Student: A lone proline stands out among the strand residues at this site on bL21, a large ribosomal subunit protein from Rubrobacter xylanophilus. The binder is a nanobody, numbered sequentially rather than by an antibody scheme.

The target is: MYAVVKSGGKQYRVRQGDELLVERLAGEVGDRVELPVSLRAEEGVLDLEPRTARAEILEHLRGEKLKVYKYKPKKGYRRKKGHRQALTRIRVVEV

The starting nanobody is: DVQLQASGGGSVQAGGSLRLSCVASQNIFDRYEVGWYRQVPGSQRERVALIKDDVITYAGSVEGRFTISRDNAKNSIYLQMNNLKPEDSAVYYCRAADYDEYWGQGTQVTVSS

Computed backbone of the complex, before any changes:
Amino acid sequence: MYAVVKSGGKQYRVRQGDELLVERLAGEVGDRVELPVSLRAEEGVLDLEPRTARAEILEHLRGEKLKVYKYKPKKGYRRKKGHRQALTRIRVVEV
Amino acid sequence: DVQLQASGGGSVQAGGSLRLSCVASQNIFDRYEVGWYRQVPGSQRERVALIKDDVITYAGSVEGRFTISRDNAKNSIYLQMNNLKPEDSAVYYCRAADYDEYWGQGTQVTVSS
Repeated sequence: MYAVVKSGGKQYRVRQGDELLVERLAGEVGDRVELPVSLRAEEGVLDLEPRTARAEILEHLRGEKLKVYKYKPKKGYRRKKGHRQALTRIRVVEV
Repeated sequence: DVQLQASGGGSVQAGGSLRLSCVASQNIFDRYEVGWYRQVPGSQRERVALIKDDVITYAGSVEGRFTISRDNAKNSIYLQMNNLKPEDSAVYYCRAADYDEYWGQGTQVTVSS
């Protein structure tokens, strides 16, 4: 069984036990999050009813994709520290 | 200008339940980061439960016992609190934030052993 979950404007195909990186979520390591499910599939049968998947926050971190830092805003300090993308690693507990 | 009004607090024995409500003067709960915080005298307010973009996050201390919900038709959010413990005693505040931040006036929850 898998579900398609939404977080941070993106969608992820997940199964119970999967770990994934999503845009930074509020909360601390060990907190439970509930993600909207847009699609759930079991044994080839699709379920489109609105549902939530549960996950646990494993860590907060910064991604390497933002290391290609190109330019700075002219306001002077809107950016000085946040050049890396803020991310959260979660583990899917239930779909 | 947005006004938030929290209610539903009270006194209960440990193991009991309460349901908090927060009503907004405008239809804002579908777009803002919204949720519940609590504060014990002498401490900073701490996050209890949030909704942002339909993602719900709970503090670990309330996981499995508290449930946040939203009813956009009534401009309301709720906090169902089950299996209450003395440590849950606090003033509970609802909050809605976008560019500006709005707080309710708070509702007292007291859990006695």

Where do we begin?

Tutor: With a design that has no reliable pose on the target. All structures and binding effects here are computed, not measured. We compare each design with the best so far, called the reference.

Student: What does aspartate 54 to glutamate do in the binder's CDR2 loop?

Tutor: It leaves predicted binding about level. The longer side chain rests against that proline, the target's Pro36, but the contact brings no clear advantage. The start remains the reference.

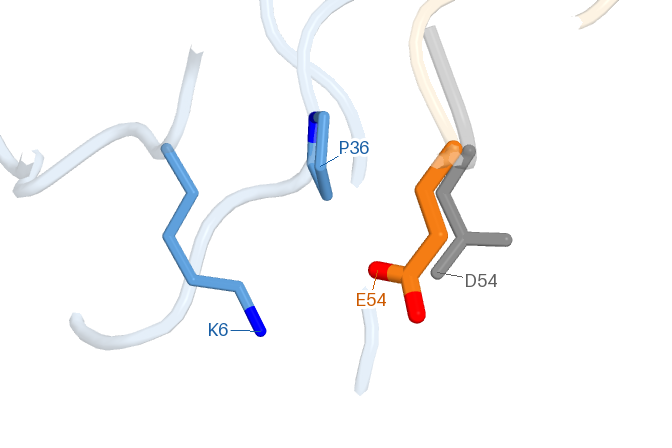
Aspartate 54 to glutamate near target Lys6 and Pro36, with the old side chain gray, the new one orange and target residues blue. These views use one predicted model apiece and draw its polar contacts as dashes; the text follows the consensus of the predictions, so the two can differ.

Student: And isoleucine 56 to lysine, in the same loop?

Tutor: That is a better predicted binder and becomes the reference. A defined pose appears, with the backbone of Lys56 hydrogen bonded to the backbone of target Glu34. Such pairing along a strand doesn't involve the side chain directly, so lysine's contribution is uncertain.

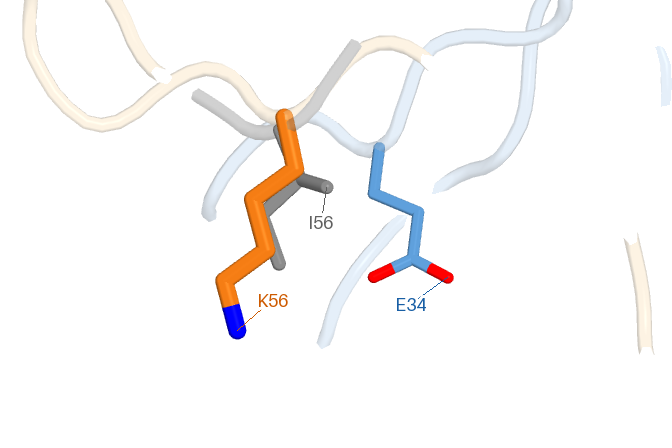
Isoleucine 56 to lysine beside target Glu34.

Student: What about threonine 57 to phenylalanine?

Tutor: It scores far below the reference. Thr57 hydrogen bonds to the backbone of target Ala26 and nestles against Ala26, Asp31 and Val33. With phenylalanine the pose becomes unreliable, probably because the ring is too large for that space.

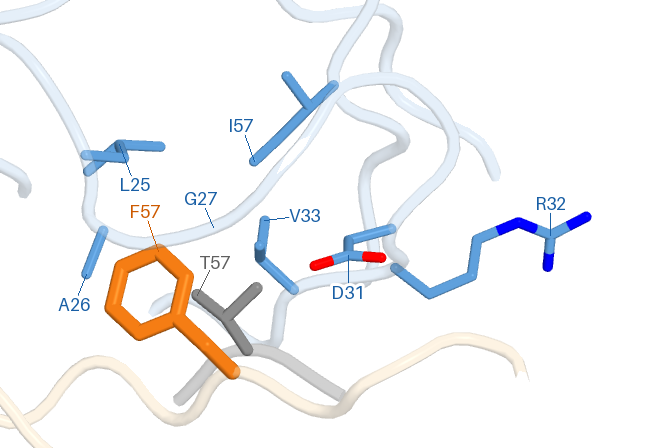
Threonine 57 to phenylalanine among target Leu25, Ala26, Asp31 and Val33.

Student: Suppose we combine leucine 50 to methionine, threonine 57 to tyrosine and tyrosine 58 to asparagine, all in CDR2.

Tutor: The calculation disfavors that design and finds no dependable pose. In the reference, Leu50 touches target Ala26, while Tyr58 pairs its backbone with target Arg32 and leans on Glu34. Another ring at 57 is suspect, but the mutations can't be separated.

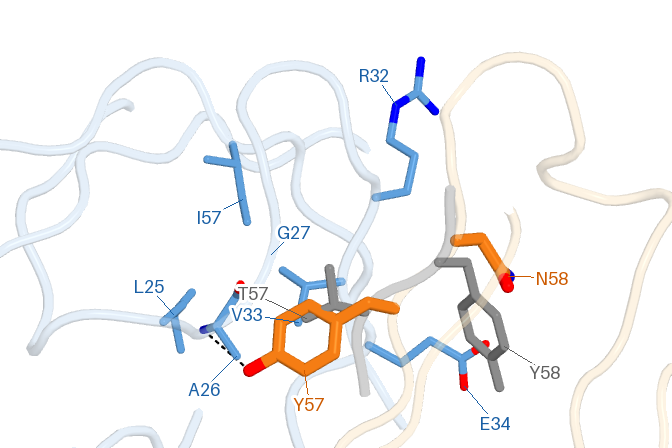
Threonine 57 to tyrosine and tyrosine 58 to asparagine near target Ala26, Arg32, Val33 and Glu34.

Student: How does lysine 56 to methionine fare?

Tutor: It scores about the same, so Lys56 stays. Methionine keeps the backbone bond to target Glu34 and adds side-chain packing there. Positive charge seems dispensable, and a flexible, unbranched side chain may be what suits this position.

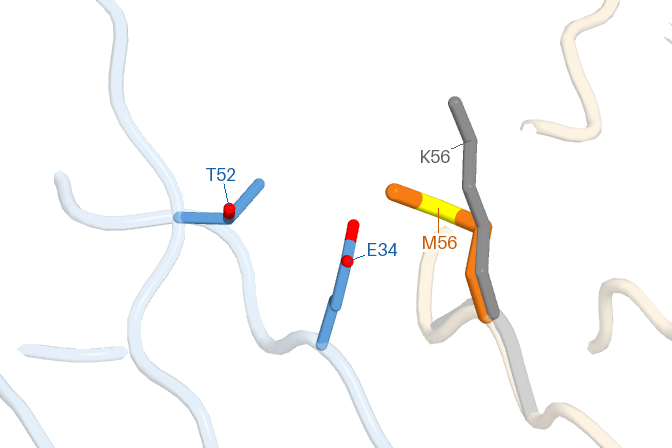
Lysine 56 to methionine near target Glu34 and Thr52.

Student: What about leucine 50 to isoleucine, valine 55 to arginine and threonine 57 to valine?

Tutor: This is expected to be a much weaker binder, with no settled pose. Val55 normally sits against target Leu25 and Leu35, an oily surface ill suited to arginine's charge. That is a plausible cause, though the contacts of Leu50 and Thr57 around target Ala26 are also at stake.

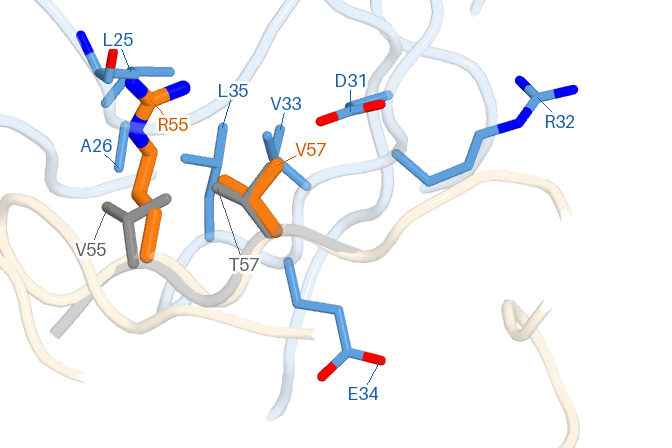
Threonine 57 to valine and valine 55 to arginine, laid onto the reference pose near target Leu25, Ala26, Val33 and Leu35.

Student: Over in CDR3, what does tyrosine 99 to phenylalanine do?

Tutor: Predicted binding is essentially unchanged, and Tyr99 stays. Neither ring makes lasting contact with the target, so the hydroxyl appears to matter little.

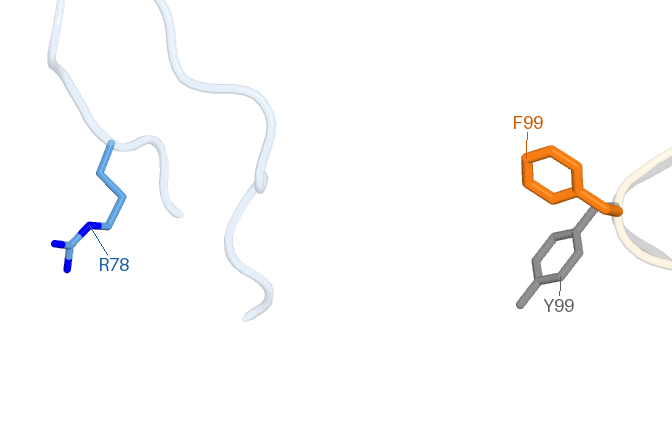
Tyrosine 99 to phenylalanine, shown with target Arg78.

Student: Back in CDR2, what about threonine 57 to isoleucine with alanine 59 to isoleucine?

Tutor: The pair is predicted to boost binding and becomes the reference. Ile57 gives up threonine's hydrogen bond and lies against target Leu25, Ala26 and Val33, while residue 59 only grazes Asp31, as before. Binder Glu33 and Leu50 lose touch with target Ala26, and binder Arg47 with Glu28. Better hydrophobic packing at 57 may outweigh those losses, but neither mutation is tested alone.

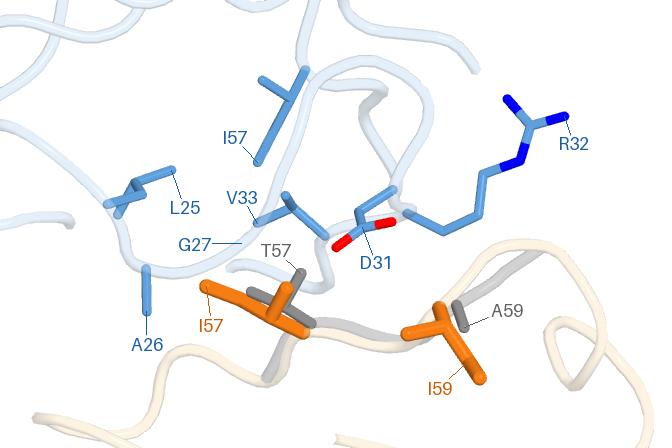
Threonine 57 to isoleucine and alanine 59 to isoleucine near target Leu25, Ala26, Asp31 and Val33.

Student: And tyrosine 58 to lysine?

Tutor: That is a far poorer predicted binder, without a reliable pose. Lysine could in principle make the same backbone bond to target Arg32, so the ring's packing on Glu34 probably helps hold the pairing in place.

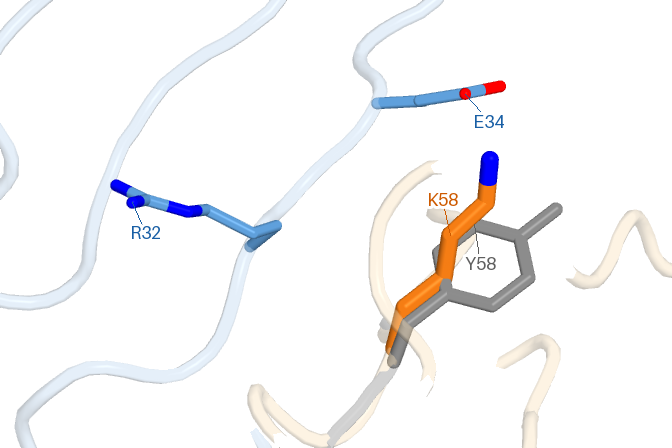
Tyrosine 58 to lysine, laid onto the reference pose beside target Arg32 and Glu34.

Student: What happens with isoleucine 59 to methionine?

Tutor: It scores below the reference, so Ile59 stays. Both side chains merely brush target Asp31, and binder Leu50 even regains its contact with Ala26. The contacts don't explain the drop.

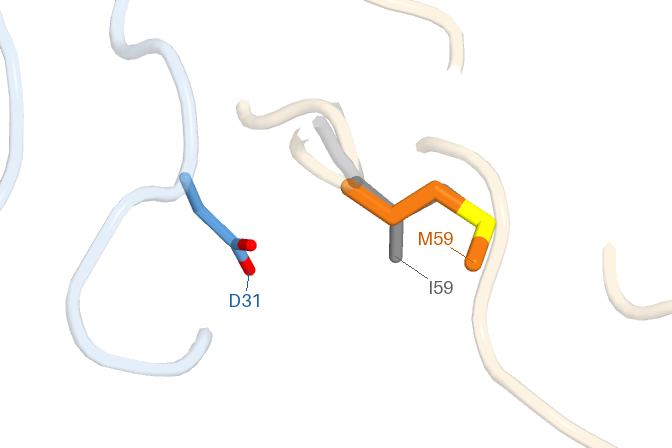
Isoleucine 59 to methionine beside target Asp31.

Student: How about lysine 56 to proline?

Tutor: It is predicted to diminish binding sharply, and no firm pose remains. Proline lacks an amide hydrogen and restricts the backbone, either of which could disrupt this position's pairing with target Glu34.

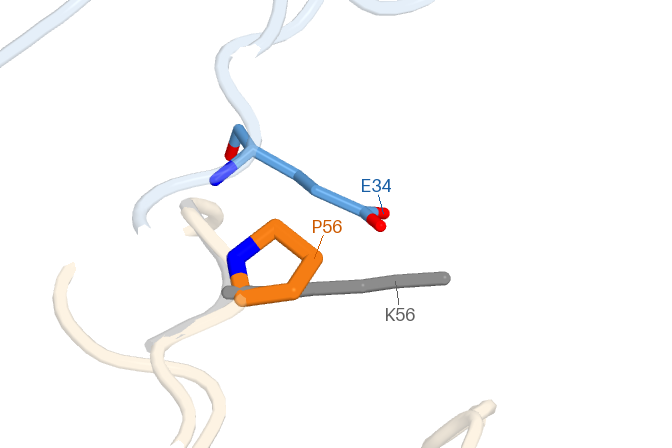
Lysine 56 to proline, laid onto the reference pose beside target Glu34.

Student: What does aspartate 54 to isoleucine give?

Tutor: A design the calculation favors, and a new reference. Aspartate hardly reaches target Glu34 and Pro36, whereas isoleucine packs against Lys6 and Pro36, perhaps using their nonpolar carbons. Binder Val55 gains contact with target Ser7, and binder Glu33 and Arg47 return to Ala26 and Glu28.

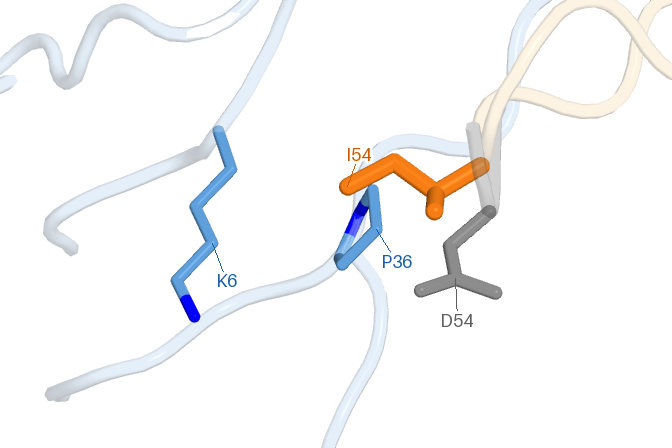
Aspartate 54 to isoleucine near target Lys6 and Pro36.

Student: Then what about isoleucine 54 to glutamate, valine 55 to isoleucine and alanine 97 to lysine?

Tutor: Together they are expected to make a stronger binder, and all are carried forward. Glu54 only skims target Glu34 and Pro36, and position 97 in CDR3 has no stable target contact before or after. Ile55 meets target Ser7, Leu25 and Leu35 just as valine does. Its extra carbon may fill that patch better, but no design isolates the effect.

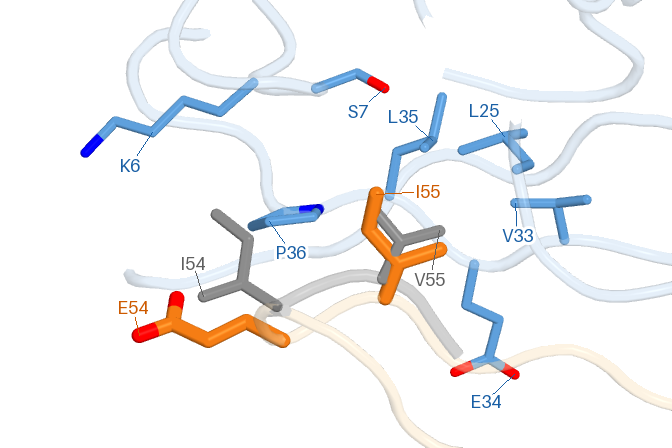
Valine 55 to isoleucine and isoleucine 54 to glutamate near target Lys6, Ser7, Leu25, Leu35 and Pro36.

Student: And isoleucine 55 to methionine with tyrosine 58 to arginine?

Tutor: That design is strongly disfavored by the calculation and has no trustworthy pose. It replaces both the branched side chain on target Leu25 and Leu35 and the ring on Glu34. Given the result with lysine at 58, losing tyrosine might be enough, so methionine's role is unclear.

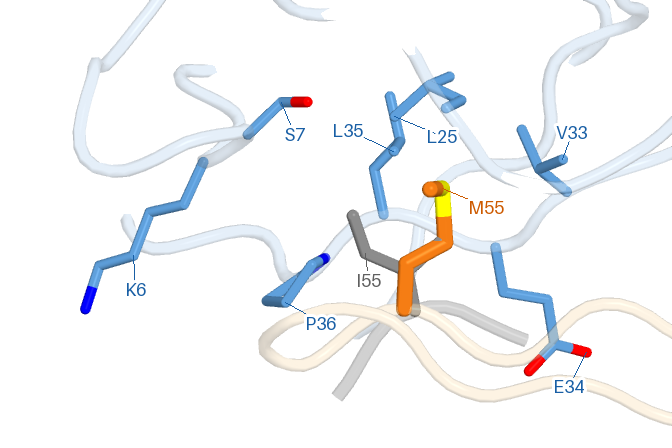
Isoleucine 55 to methionine near target Ser7, Leu25 and Leu35.

Student: What about glutamate 54 to arginine, isoleucine 57 to tryptophan and tyrosine 58 to methionine?

Tutor: It scores far below the reference, again without a defined pose. Tryptophan probably crowds the space Ile57 fills among target Ala26, Asp31 and Val33. The design also removes Tyr58's ring and puts positive charge near target Lys6, so the cause can't be pinned down.

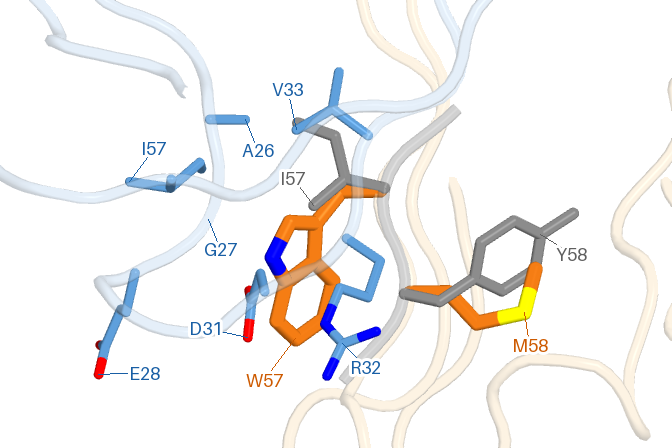
Isoleucine 57 to tryptophan and tyrosine 58 to methionine, laid onto the reference pose near target Ala26, Asp31, Arg32 and Val33.

Student: In CDR1, what does valine 34 to alanine do?

Tutor: It gives a better predicted binder, which becomes the reference. Neither residue has a steady contact with the target, and binder Arg47 loses one with target Gly27. An effect within the nanobody's fold is possible, but the contacts offer no explanation.

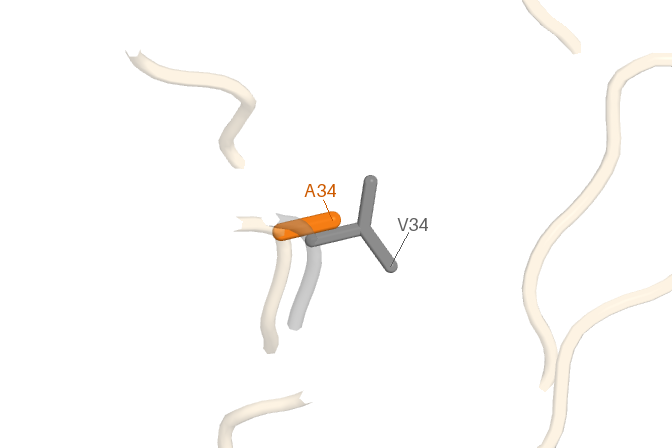
Valine 34 to alanine, with no target residue close enough to draw.

Student: How about glutamate 54 to leucine, lysine 56 to isoleucine and isoleucine 59 to alanine?

Tutor: That is expected to be a much weaker binder, and its pose is uncertain. In this reference, Glu54 forms a salt bridge with target Lys6 and rests on Pro36, and leucine can't keep that bridge. Positions 56, which pairs with target Glu34, and 59, beside Asp31, both revert to their starting residues. Since lysine at 56 outscores isoleucine earlier, that reversal may contribute.

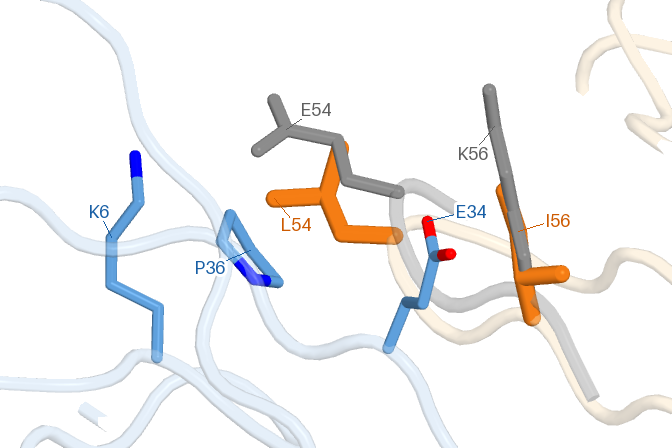
Glutamate 54 to leucine and lysine 56 to isoleucine, laid onto the reference pose near target Lys6, Glu34 and Pro36.

Student: And leucine 50 to tyrosine?

Tutor: It is predicted to diminish binding. Tyrosine still touches target Ala26, but binder Glu33 loses its contact with Ala26, and binder Arg47 with Glu28. The larger ring may push that target loop away.

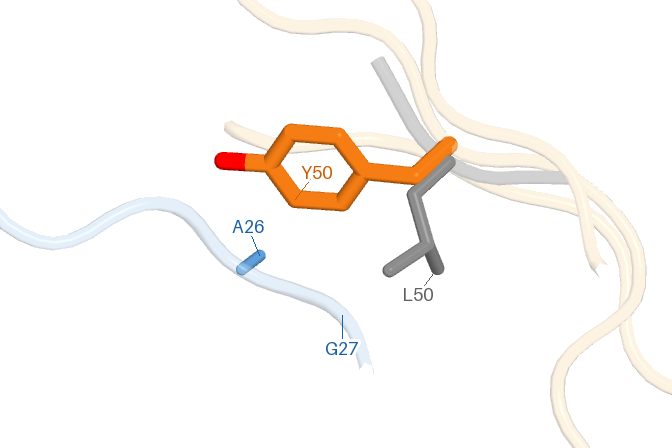
Leucine 50 to tyrosine beside target Ala26 and Gly27.

Student: Which design comes out best overall?

Tutor: The reference that adds Ala34 to the earlier Glu54, Ile55, Lys56, Ile57, Ile59 and Lys97. It is a far better predicted binder than the start, with a confidently modelled interface.

Its sequence is: DVQLQASGGGSVQAGGSLRLSCVASQNIFDRYEAGWYRQVPGSQRERVALIKDEIKIYIGSVEGRFTISRDNAKNSIYLQMNNLKPEDSAVYYCRAKDYDEYWGQGTQVTVSS

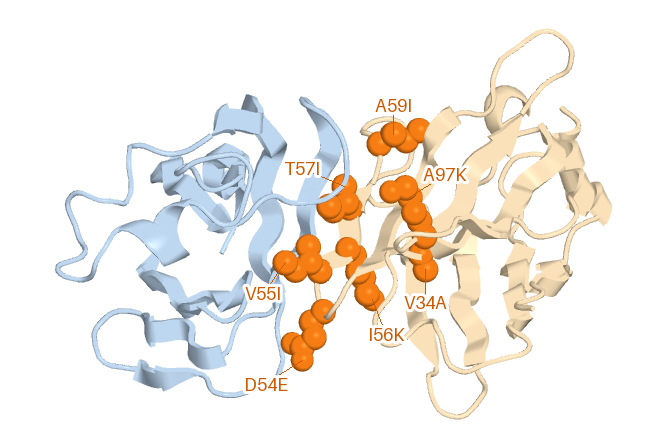
The whole final complex, with the target pale blue, the binder pale orange and side chains that differ from the start as orange spheres.

Student: So what does this target want from a binder?

Tutor: The predictions favor a CDR2 that runs along the target's strand, with binder positions 56 and 58 pairing backbones with target Glu34 and Arg32. They favor lysine or methionine at 56 and tyrosine at 58. Isoleucine suits 55, against target Ser7, Leu25 and Leu35, and 57, against Ala26, Asp31 and Val33, though both arrive alongside other mutations. Position 54 accepts isoleucine or glutamate near target Lys6 and Pro36.

Around that core, binder Leu50 and Glu33 rest on target Ala26. The framework adds modelled salt bridges, from Arg47 to target Asp31 and from Glu63 to target Arg32 and Arg54, although no mutation tests them. Alanine at 34 and isoleucine over methionine at 59 are favored for reasons the contacts don't show.

The calculations argue against proline at 56, aromatic rings at 57, tyrosine at 50 and giving up Tyr58. More tentatively, they also argue against a charge at 55.